# Variants of a minibinder against a UspA-family universal stress protein

The target is a nucleotide-binding universal stress protein of the UspA family from Pseudonocardiaceae, and the binder is a 76-residue miniprotein. Every structure and outcome here is computed, not measured.

Target sequence: MSEKPRIVVGIDKSPAARAALSWAVREARRTTTSVLAVSVCRLGFEAAHKEDLRAALDSLGSAADGVEVELRTPHGVPGPVLVELSEHAPCLVVGGTGHHKRDVVVFSSVTAYCLRHALCPVVVVPFDAEQHAGPLMLP

Starting design: MLYVRFLIKQEDLLGIEGRLTKEPVIVEPKEKKPGKHEEVYLYVPKSRVEFLEKYDDPELVKEIREKSKSIEVVED

Folding the sequences together gives this model.
């Protein structure tokens, strides 16, 4: 059923994306909600981004059983699009670490934008390829 | 679940985010209005705050407390 708000998760190709999706799925199960998994793309790249979303979802295996997950590949600038899509969501889930460019990662530019502008709680799910080898632990 | 809720400036959050890397954190704007949020609520599980303070990174907890305008324990 589609009447209840959905957890929105922003997905890119980074390792943090799988961690973020996993968190979102576990939270949706706990709260009996569903997930909208979003990969914002350039026009013409929808199929490639959809495949990335499917791969990320498939990587969760049975952990995603029983949770409705919609995959969407809207166009635009990622931060603003995610903020818009999550306006009425119970939360927006994003990854908390950047890539290797400096090893000292503040938030990615997308995550920072979401933290500054989202109208719902933003869940920042950490994953640093150097510091995390095991599965995420929920609080 | 019990959380410690810290009210802090957005700019101060950017200075500590990398040190919270082991667990998800939740950030909520103090005011749910369009535009740039200046103040945010940072939610950290109470058990995580206690662990950090006792075993992991007490300086992080000290910094967060010093930068916070209010600190409350809340239930999810």
């Amino acid at each position: 059923m589609s009447e209840k708000p959905r957890i929105v998760v922003g997905i890119d190709k980074s390792p943090a994306a799988r961690a973020a999706l996993s968190w979102a799925v576990r939270e949706a199960r706990r709260t009996t909600t569903s997930v909208l998994a979003v990969s914002v793309c350039r026009l013409g790249f929808e199929a490639a981004h959809k495949e990335d979303l499917r791969a990320a979802l498939d990587s969760l295996g049975s952990a995603a059983d029983g949770v409705e997950v919609e995959l969407r590949t809207p166009h635009g600038v990622p931060g603003p699009v995610l903020v818009e899509l999550s306006e009425h969501a119970p939360c927006l889930v994003v990854g908390g670490t950047g890539h290797h460019k400096r090893d000292v990662v503040v938030f990615s530019s997308v995550t920072a934008y979401c933290l500054r502008h989202a109208l719902c709680p933003v869940v920042v799910v950490p994953f640093d390829a150097e510091q995390h080898a095991g599965p995420l632990m929920l609080p | 679940m019990l959380y410690v809720r810290f009210l802090i400036k957005q700019e101060d959050l950017l200075g500590i985010e990398g040190r919270l890397t082991k667990e998800p954190v939740i950030v909520e704007p103090k005011e749910k209005k369009p535009g740039k949020h200046e103040e945010v609520y940072l939610y950290v599980p109470k058990s995580r705050v206690e662990f950090l303070e006792k075993y992991d990174d007490p300086e992080l907890v000290k910094e967060i407390r010093e930068k916070s305008k209010s600190i409350e324990v809340v239930e999810d």

The binder's second strand pairs with a target strand, V25 and V27 making backbone hydrogen bonds to target V124 and V122. Its first helix lies against target F107, L115 and R116. From the binder's loops, P24 rests on target W23, H37 meets target residues 116 to 118, and D76 forms a salt bridge with target R30.

Each step is made from, and compared with, the parent sequence, meaning the best design so far.

## 1. E17→L

Binder E17, in the first helix, lies against target F107. With leucine here, the design ranks far higher and becomes the parent sequence. L17 touches target F107 and L115, while binder L13 and T21 gain contacts and I26 loses one with target V123. This nonpolar patch probably suits a hydrocarbon side chain much better than a carboxylate, which is costly to remove from water.

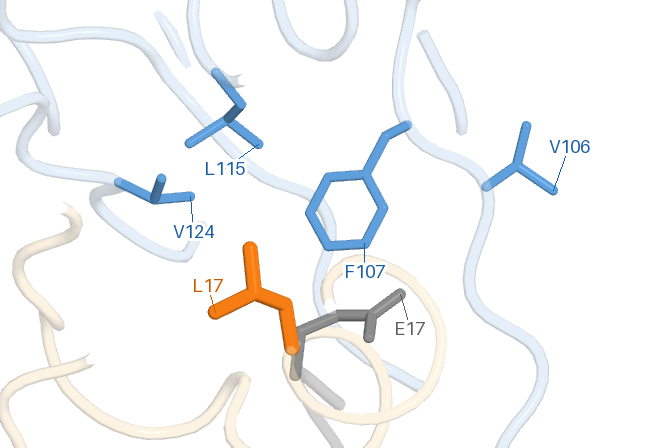
E17→L beside target F107, L115 and V124, with the old side chain gray, the new one orange and target residues blue. Here and below, any dashes link polar atoms that lie close in one sampled model; the text follows the consensus of the predictions, so the two can differ.

## 2. P24→D

In the loop before the second strand, binder P24 rests on target W23 and P126. The modelled interface deteriorates sharply, so proline stays. D24 hydrogen-bonds to target W23 and still meets P126, but binder P29 leaves target L119. The new bond apparently cannot replace a rigid, nonpolar ring.

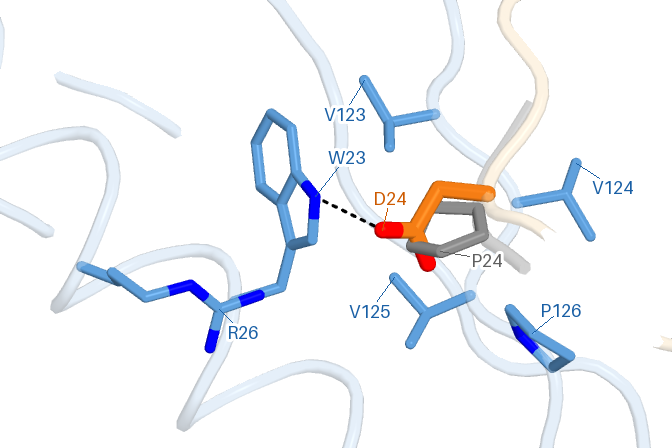
P24→D with target W23, V125 and P126.

## 3. K22→Y

Binder loop residue K22 only grazes target P126. The variant ranks about level with the parent sequence and is not kept. Y22 reaches target H100 while binder T21 loses target V105, possibly an even trade.

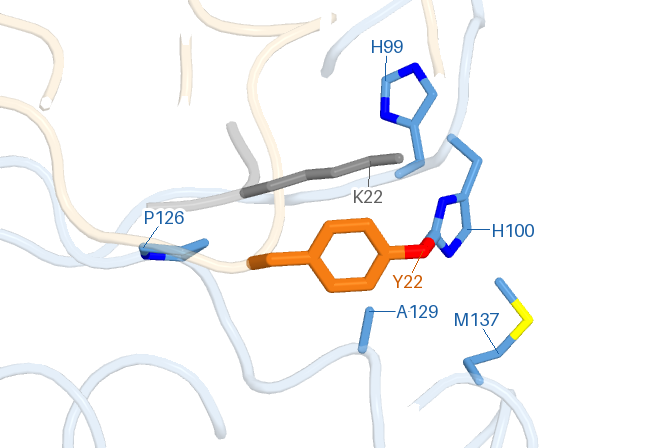
K22→Y near target H99, H100 and P126.

## 4. V25→K/K36→V

Binder V25 pairs with target V124 through the backbone, and loop residue K36 lies against the like-charged target R116. This variant is expected to be a much weaker binder and is dropped. It has no reliable modelled placement, so contacts cannot explain the loss, and neither change can be singled out.

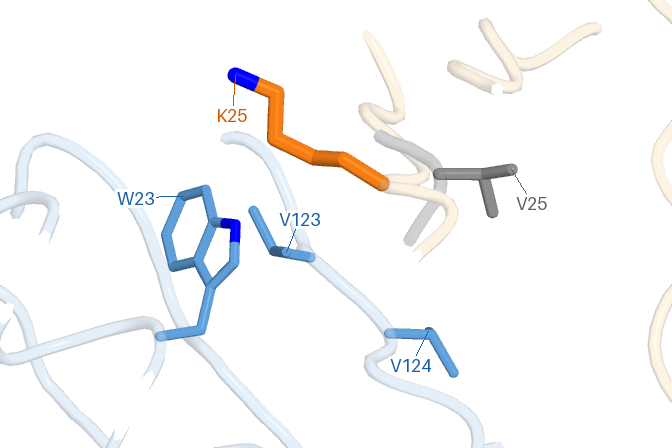
V25→K with target W23, V123 and V124.

## 5. T21→P

T21, in a binder loop, touches target V105. The ranking hardly moves, and the parent sequence stands. Proline makes no lasting target contact; binder K22 picks up target D128, and binder L17 loses target L115. The threonine contact seems dispensable.

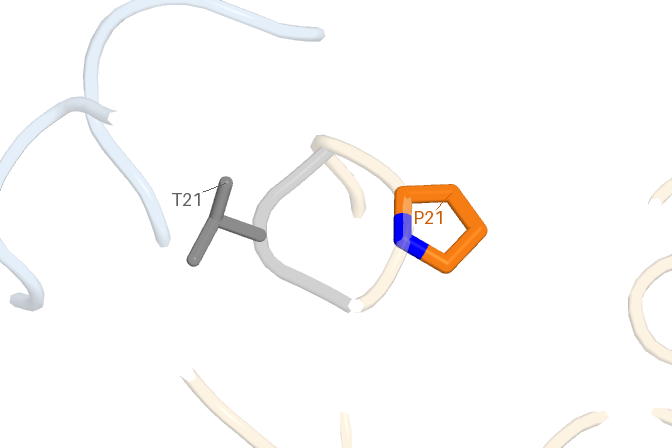
T21→P, with the old binder laid onto the new pose and no target residue close enough to draw.

## 6. L13→K/L17→I

Both leucines of the binder's first helix touch target L115, and L17 also meets target F107. The pair ranks lower and is set aside. I17 keeps both partners, and K13 adds a hydrogen bond to the target L115 backbone. However, binder Q10 loses its own bond there, binder K36 leaves target R116, and binder H37 loses its backbone bond to that arginine. These losses may explain the decline, and either change could cause them.

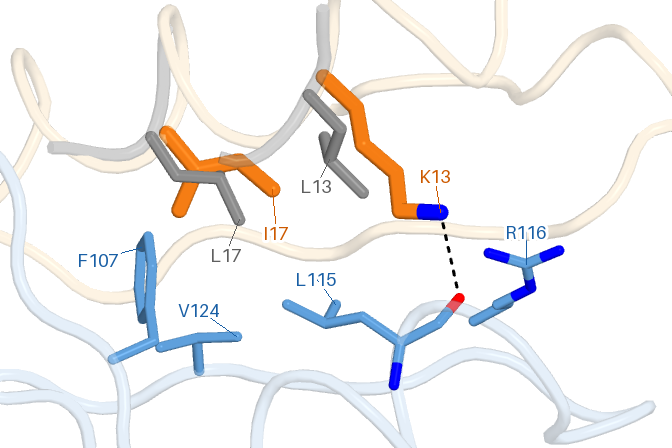
L13→K/L17→I with target F107, L115, R116 and V124.

## 7. V27→M

Binder V27 pairs with target V122 and sits against target L115. Methionine ranks far lower, and valine is retained. M27 keeps these contacts and adds target V124, but binder P29 comes off target L119. The site plausibly needs a compact, β-branched residue, which also favors strand geometry.

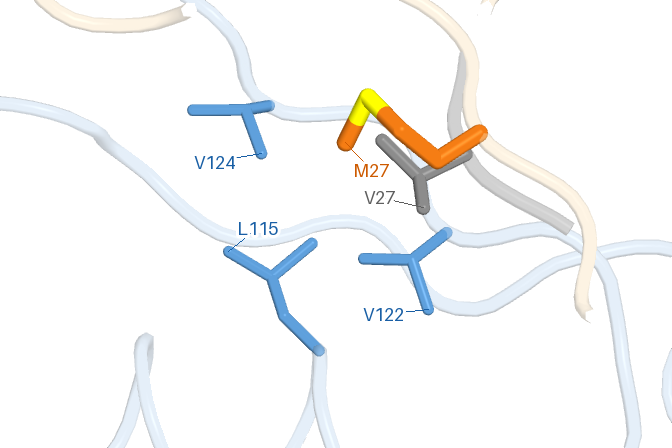
V27→M among target L115, V122 and V124.

## 8. L14→M/P34→W

Binder L14 meets target F107 from the first helix, while loop residue P34 just brushes target L119. The modelled interface improves, and both changes enter the parent sequence. M14 spans target F107, A112 and L115, and W34 covers target V83, E87 and L119. Both probably bury more surface, but this step alone cannot divide the credit.

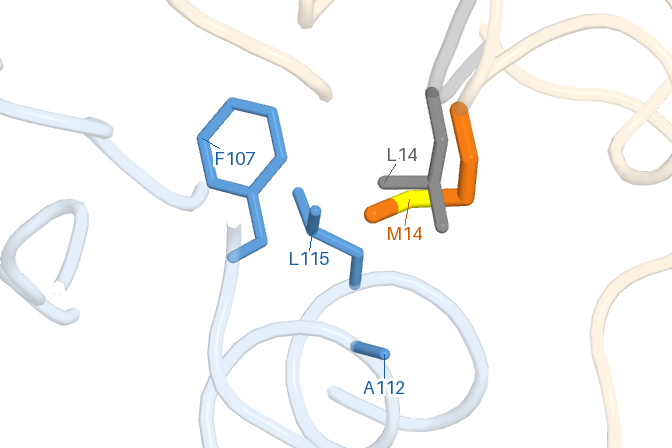
L14→M with target F107, A112 and L115.

## 9. L17→M/P29→R

Binder L17 contacts target F107 and L115, and P29, in the second strand, rests on target L119. A much weaker binder is expected, so neither change is kept. The binder shifts: M17 touches target F107 and V124, and R29 hydrogen-bonds to the backbone of target R116 and H117. Binder K36 and H37 lose contacts with R116, suggesting that the new arginine displaces their loop.

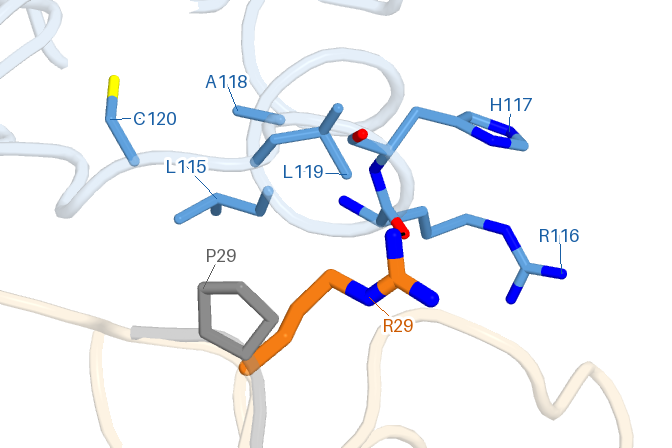
P29→R beside target R116, H117 and L119.

## 10. P29→V/K32→G

Binder P29 lies on target L119, which binder loop residue K32 only skims. The design ranks far below the parent sequence and is discarded. In a shifted pose, V29 scarcely reaches the target, G32 has no stable contact, and binder W34 loses target V83, E87 and L119. Removing proline or adding glycine could loosen the segment that positions the tryptophan.

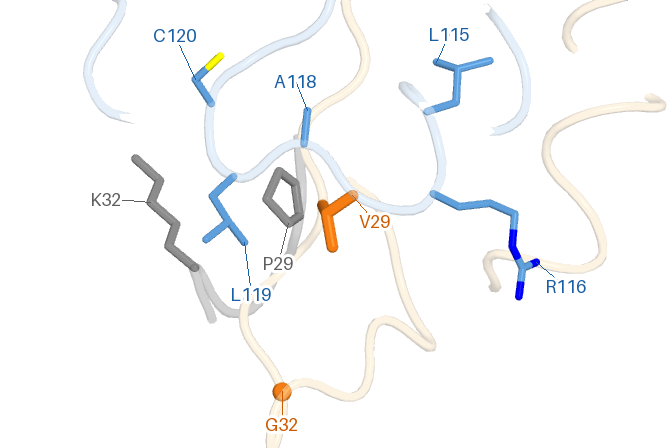
P29→V/K32→G near target L115, R116, A118 and L119.

## 11. M14→L

Binder M14, which touches target F107, A112 and L115, returns to leucine. The ranking is essentially unchanged, and the parent sequence keeps methionine. L14 contacts only target F107, so the extra reach seems to matter little. This points to P34→W as the main source of the gain in step 8.

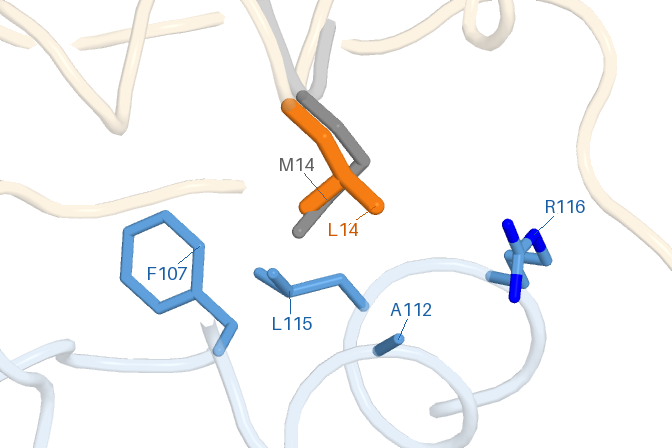
M14→L with target F107, A112, L115 and R116.

## 12. H37→W

Binder loop residue H37 nestles against target R116, H117 and A118, hydrogen-bonding to their backbone. With tryptophan the modelled interface deteriorates badly, and histidine stays. W37 touches the same residues without those bonds, and binder Q10, L13 and P29 also lose contacts. Binder D76 now sits near the like-charged target E27. The larger ring probably cannot reproduce histidine's hydrogen-bond geometry.

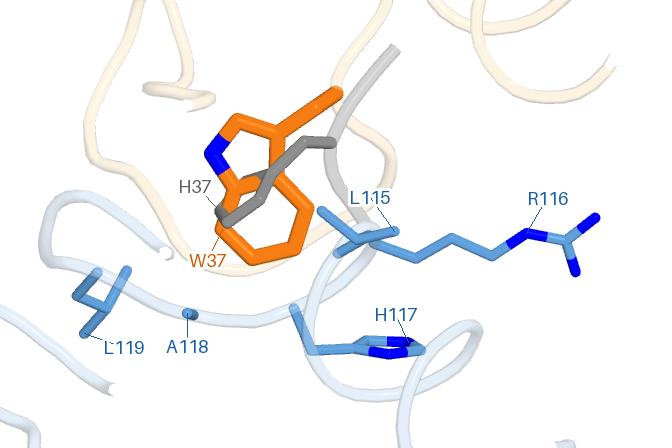
H37→W against target R116, H117 and A118.

## 13. E28→P

E28, in the binder's second strand, lies against target P121. The change ranks far lower and is rejected. No dependable pose emerges, so there are no contacts to interpret. Proline lacks a backbone NH and restricts the chain, which may distort the pairing strand here.

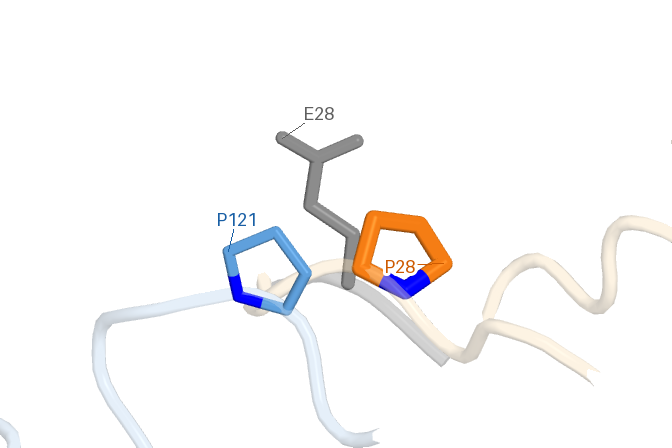
E28→P next to target P121.

## 14. L17→I/W34→D

Binder L17 sits on target F107 and L115, and binder W34 on target V83, E87 and L119. The variant is expected to be a weaker binder and is not carried forward. I17 trades target L115 for V124, while D34 hardly reaches target L119. Losing the broad aromatic surface is a plausible cause, though isoleucine, also present in step 6, may contribute.

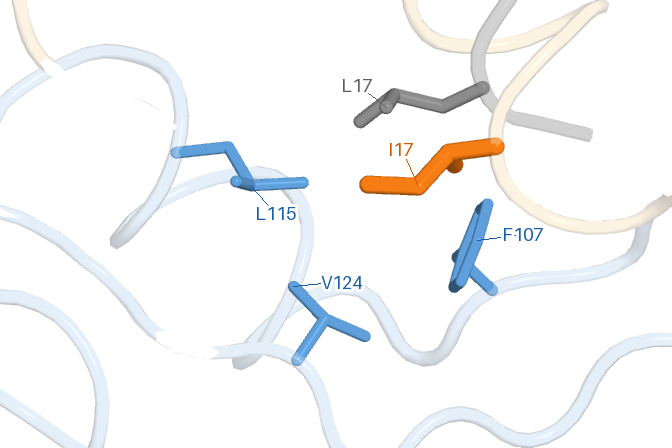
L17→I with target F107, L115 and V124.

## 15. R19→I

Binder R19, in the first helix, makes glancing contact with target D103. Isoleucine ranks lower, so arginine remains. I19 has no persistent target contact. A weak charge attraction may be lost, or the β-branched residue may suit the helix less well.

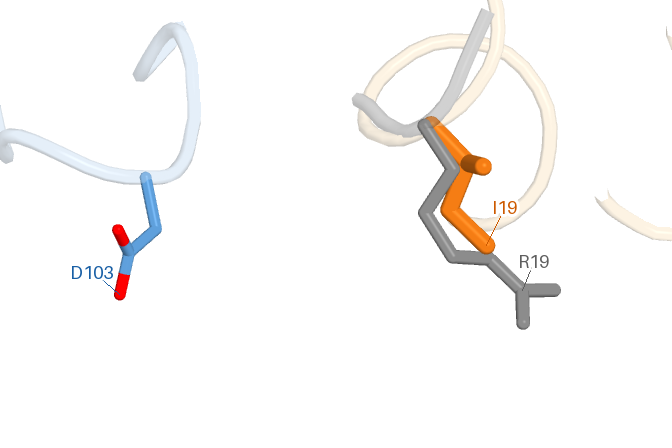
R19→I near target D103.

## 16. R48→Y

R48, in the binder's second helix, has no consistent contact with the target. The design ranks higher and becomes the parent sequence. Y48 makes no such contact either, so the interface contacts do not explain the gain.

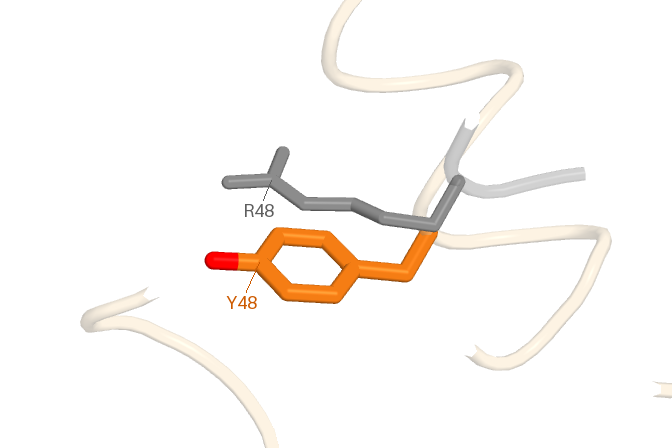
R48→Y, with no target residue near enough to draw.

## 17. I26→M

Binder I26, in the second strand, touches target P121. The modelled interface neither improves nor deteriorates appreciably, and isoleucine stays. M26 keeps target P121 and adds V123, suggesting room for either nonpolar side chain.

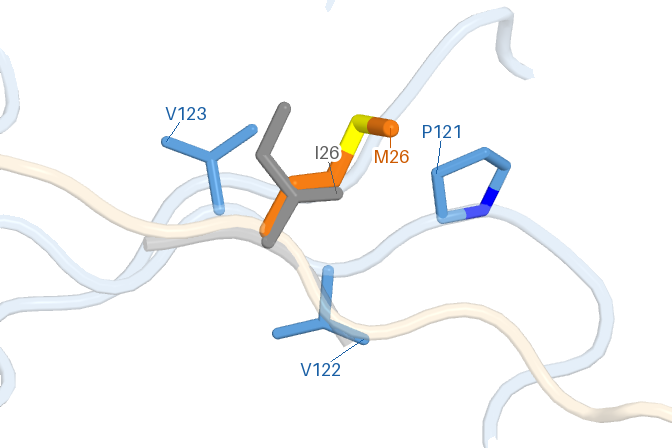
I26→M alongside target P121, V122 and V123.

## 18. G18→L

From the first helix, binder G18 lightly brushes target V104, V105 and F107. Leucine ranks about the same and is not adopted. L18 settles against target T97, V105 and F107, but filling this space apparently brings no net benefit.

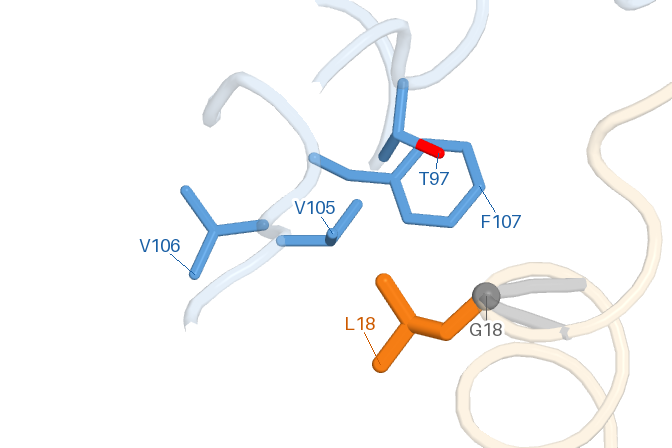
G18→L with target T97, V105 and F107.

## 19. L17→M

Binder L17, against target F107 and L115, now changes to methionine alone. Predicted binding is much the same, and the parent sequence is unchanged. M17 touches target F107 and V124; binder T21 gains target V105, and binder H37 loses its packing against target A118. Since methionine is tolerated, P29→R is the likelier cause of the drop in step 9.

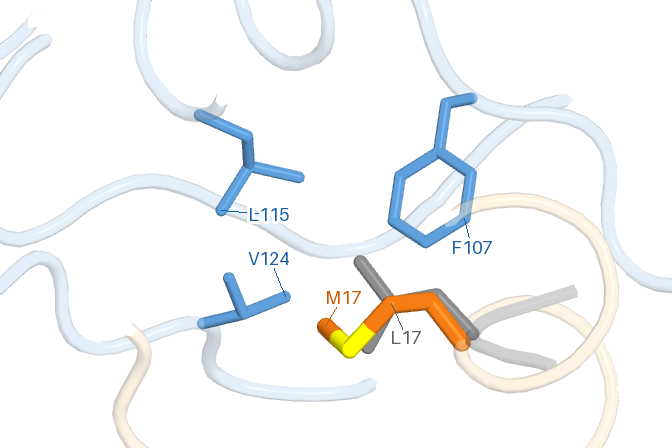
L17→M among target F107, L115 and V124.

## The final design

The best design is that of step 16, carrying L14→M/E17→L/P34→W/R48→Y. It ranks far higher than the start, and its interface is predicted with confidence.

Final sequence: MLYVRFLIKQEDLMGILGRLTKEPVIVEPKEKKWGKHEEVYLYVPKSYVEFLEKYDDPELVKEIREKSKSIEVVED

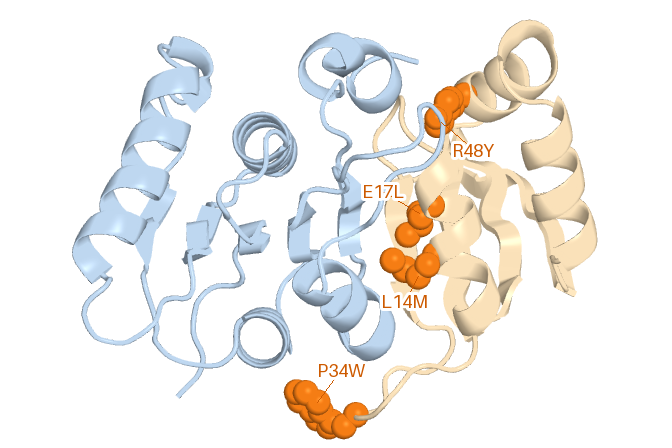
The whole final complex, with the target pale blue, the binder pale orange and side chains that differ from the start as orange spheres.

## What this target wants from a binder

The predictions favor a binder strand paired with target V122 and V124, with nonpolar packing around it. Binder position 17, facing target F107, does best with leucine or methionine, and either serves at 14. Tryptophan is favored at binder position 34, over target V83, E87 and L119. Tyrosine at binder position 48 helps for reasons the contacts leave open.

On the binder, the predictions also favor keeping rigid P24, compact V27, hydrogen-bonding H37, charged R19 and probably P29. They disfavor acidic residues at 17 and 24, bulkier replacements at 27 and 37, and proline at 28. Larger side chains at 18 and 22, or a longer one at 26, add contacts without raising the rank. V25→K, K36→V, L13→K, L17→I, K32→G and W34→D appear only in lower-ranking pairs, so their individual effects remain uncertain.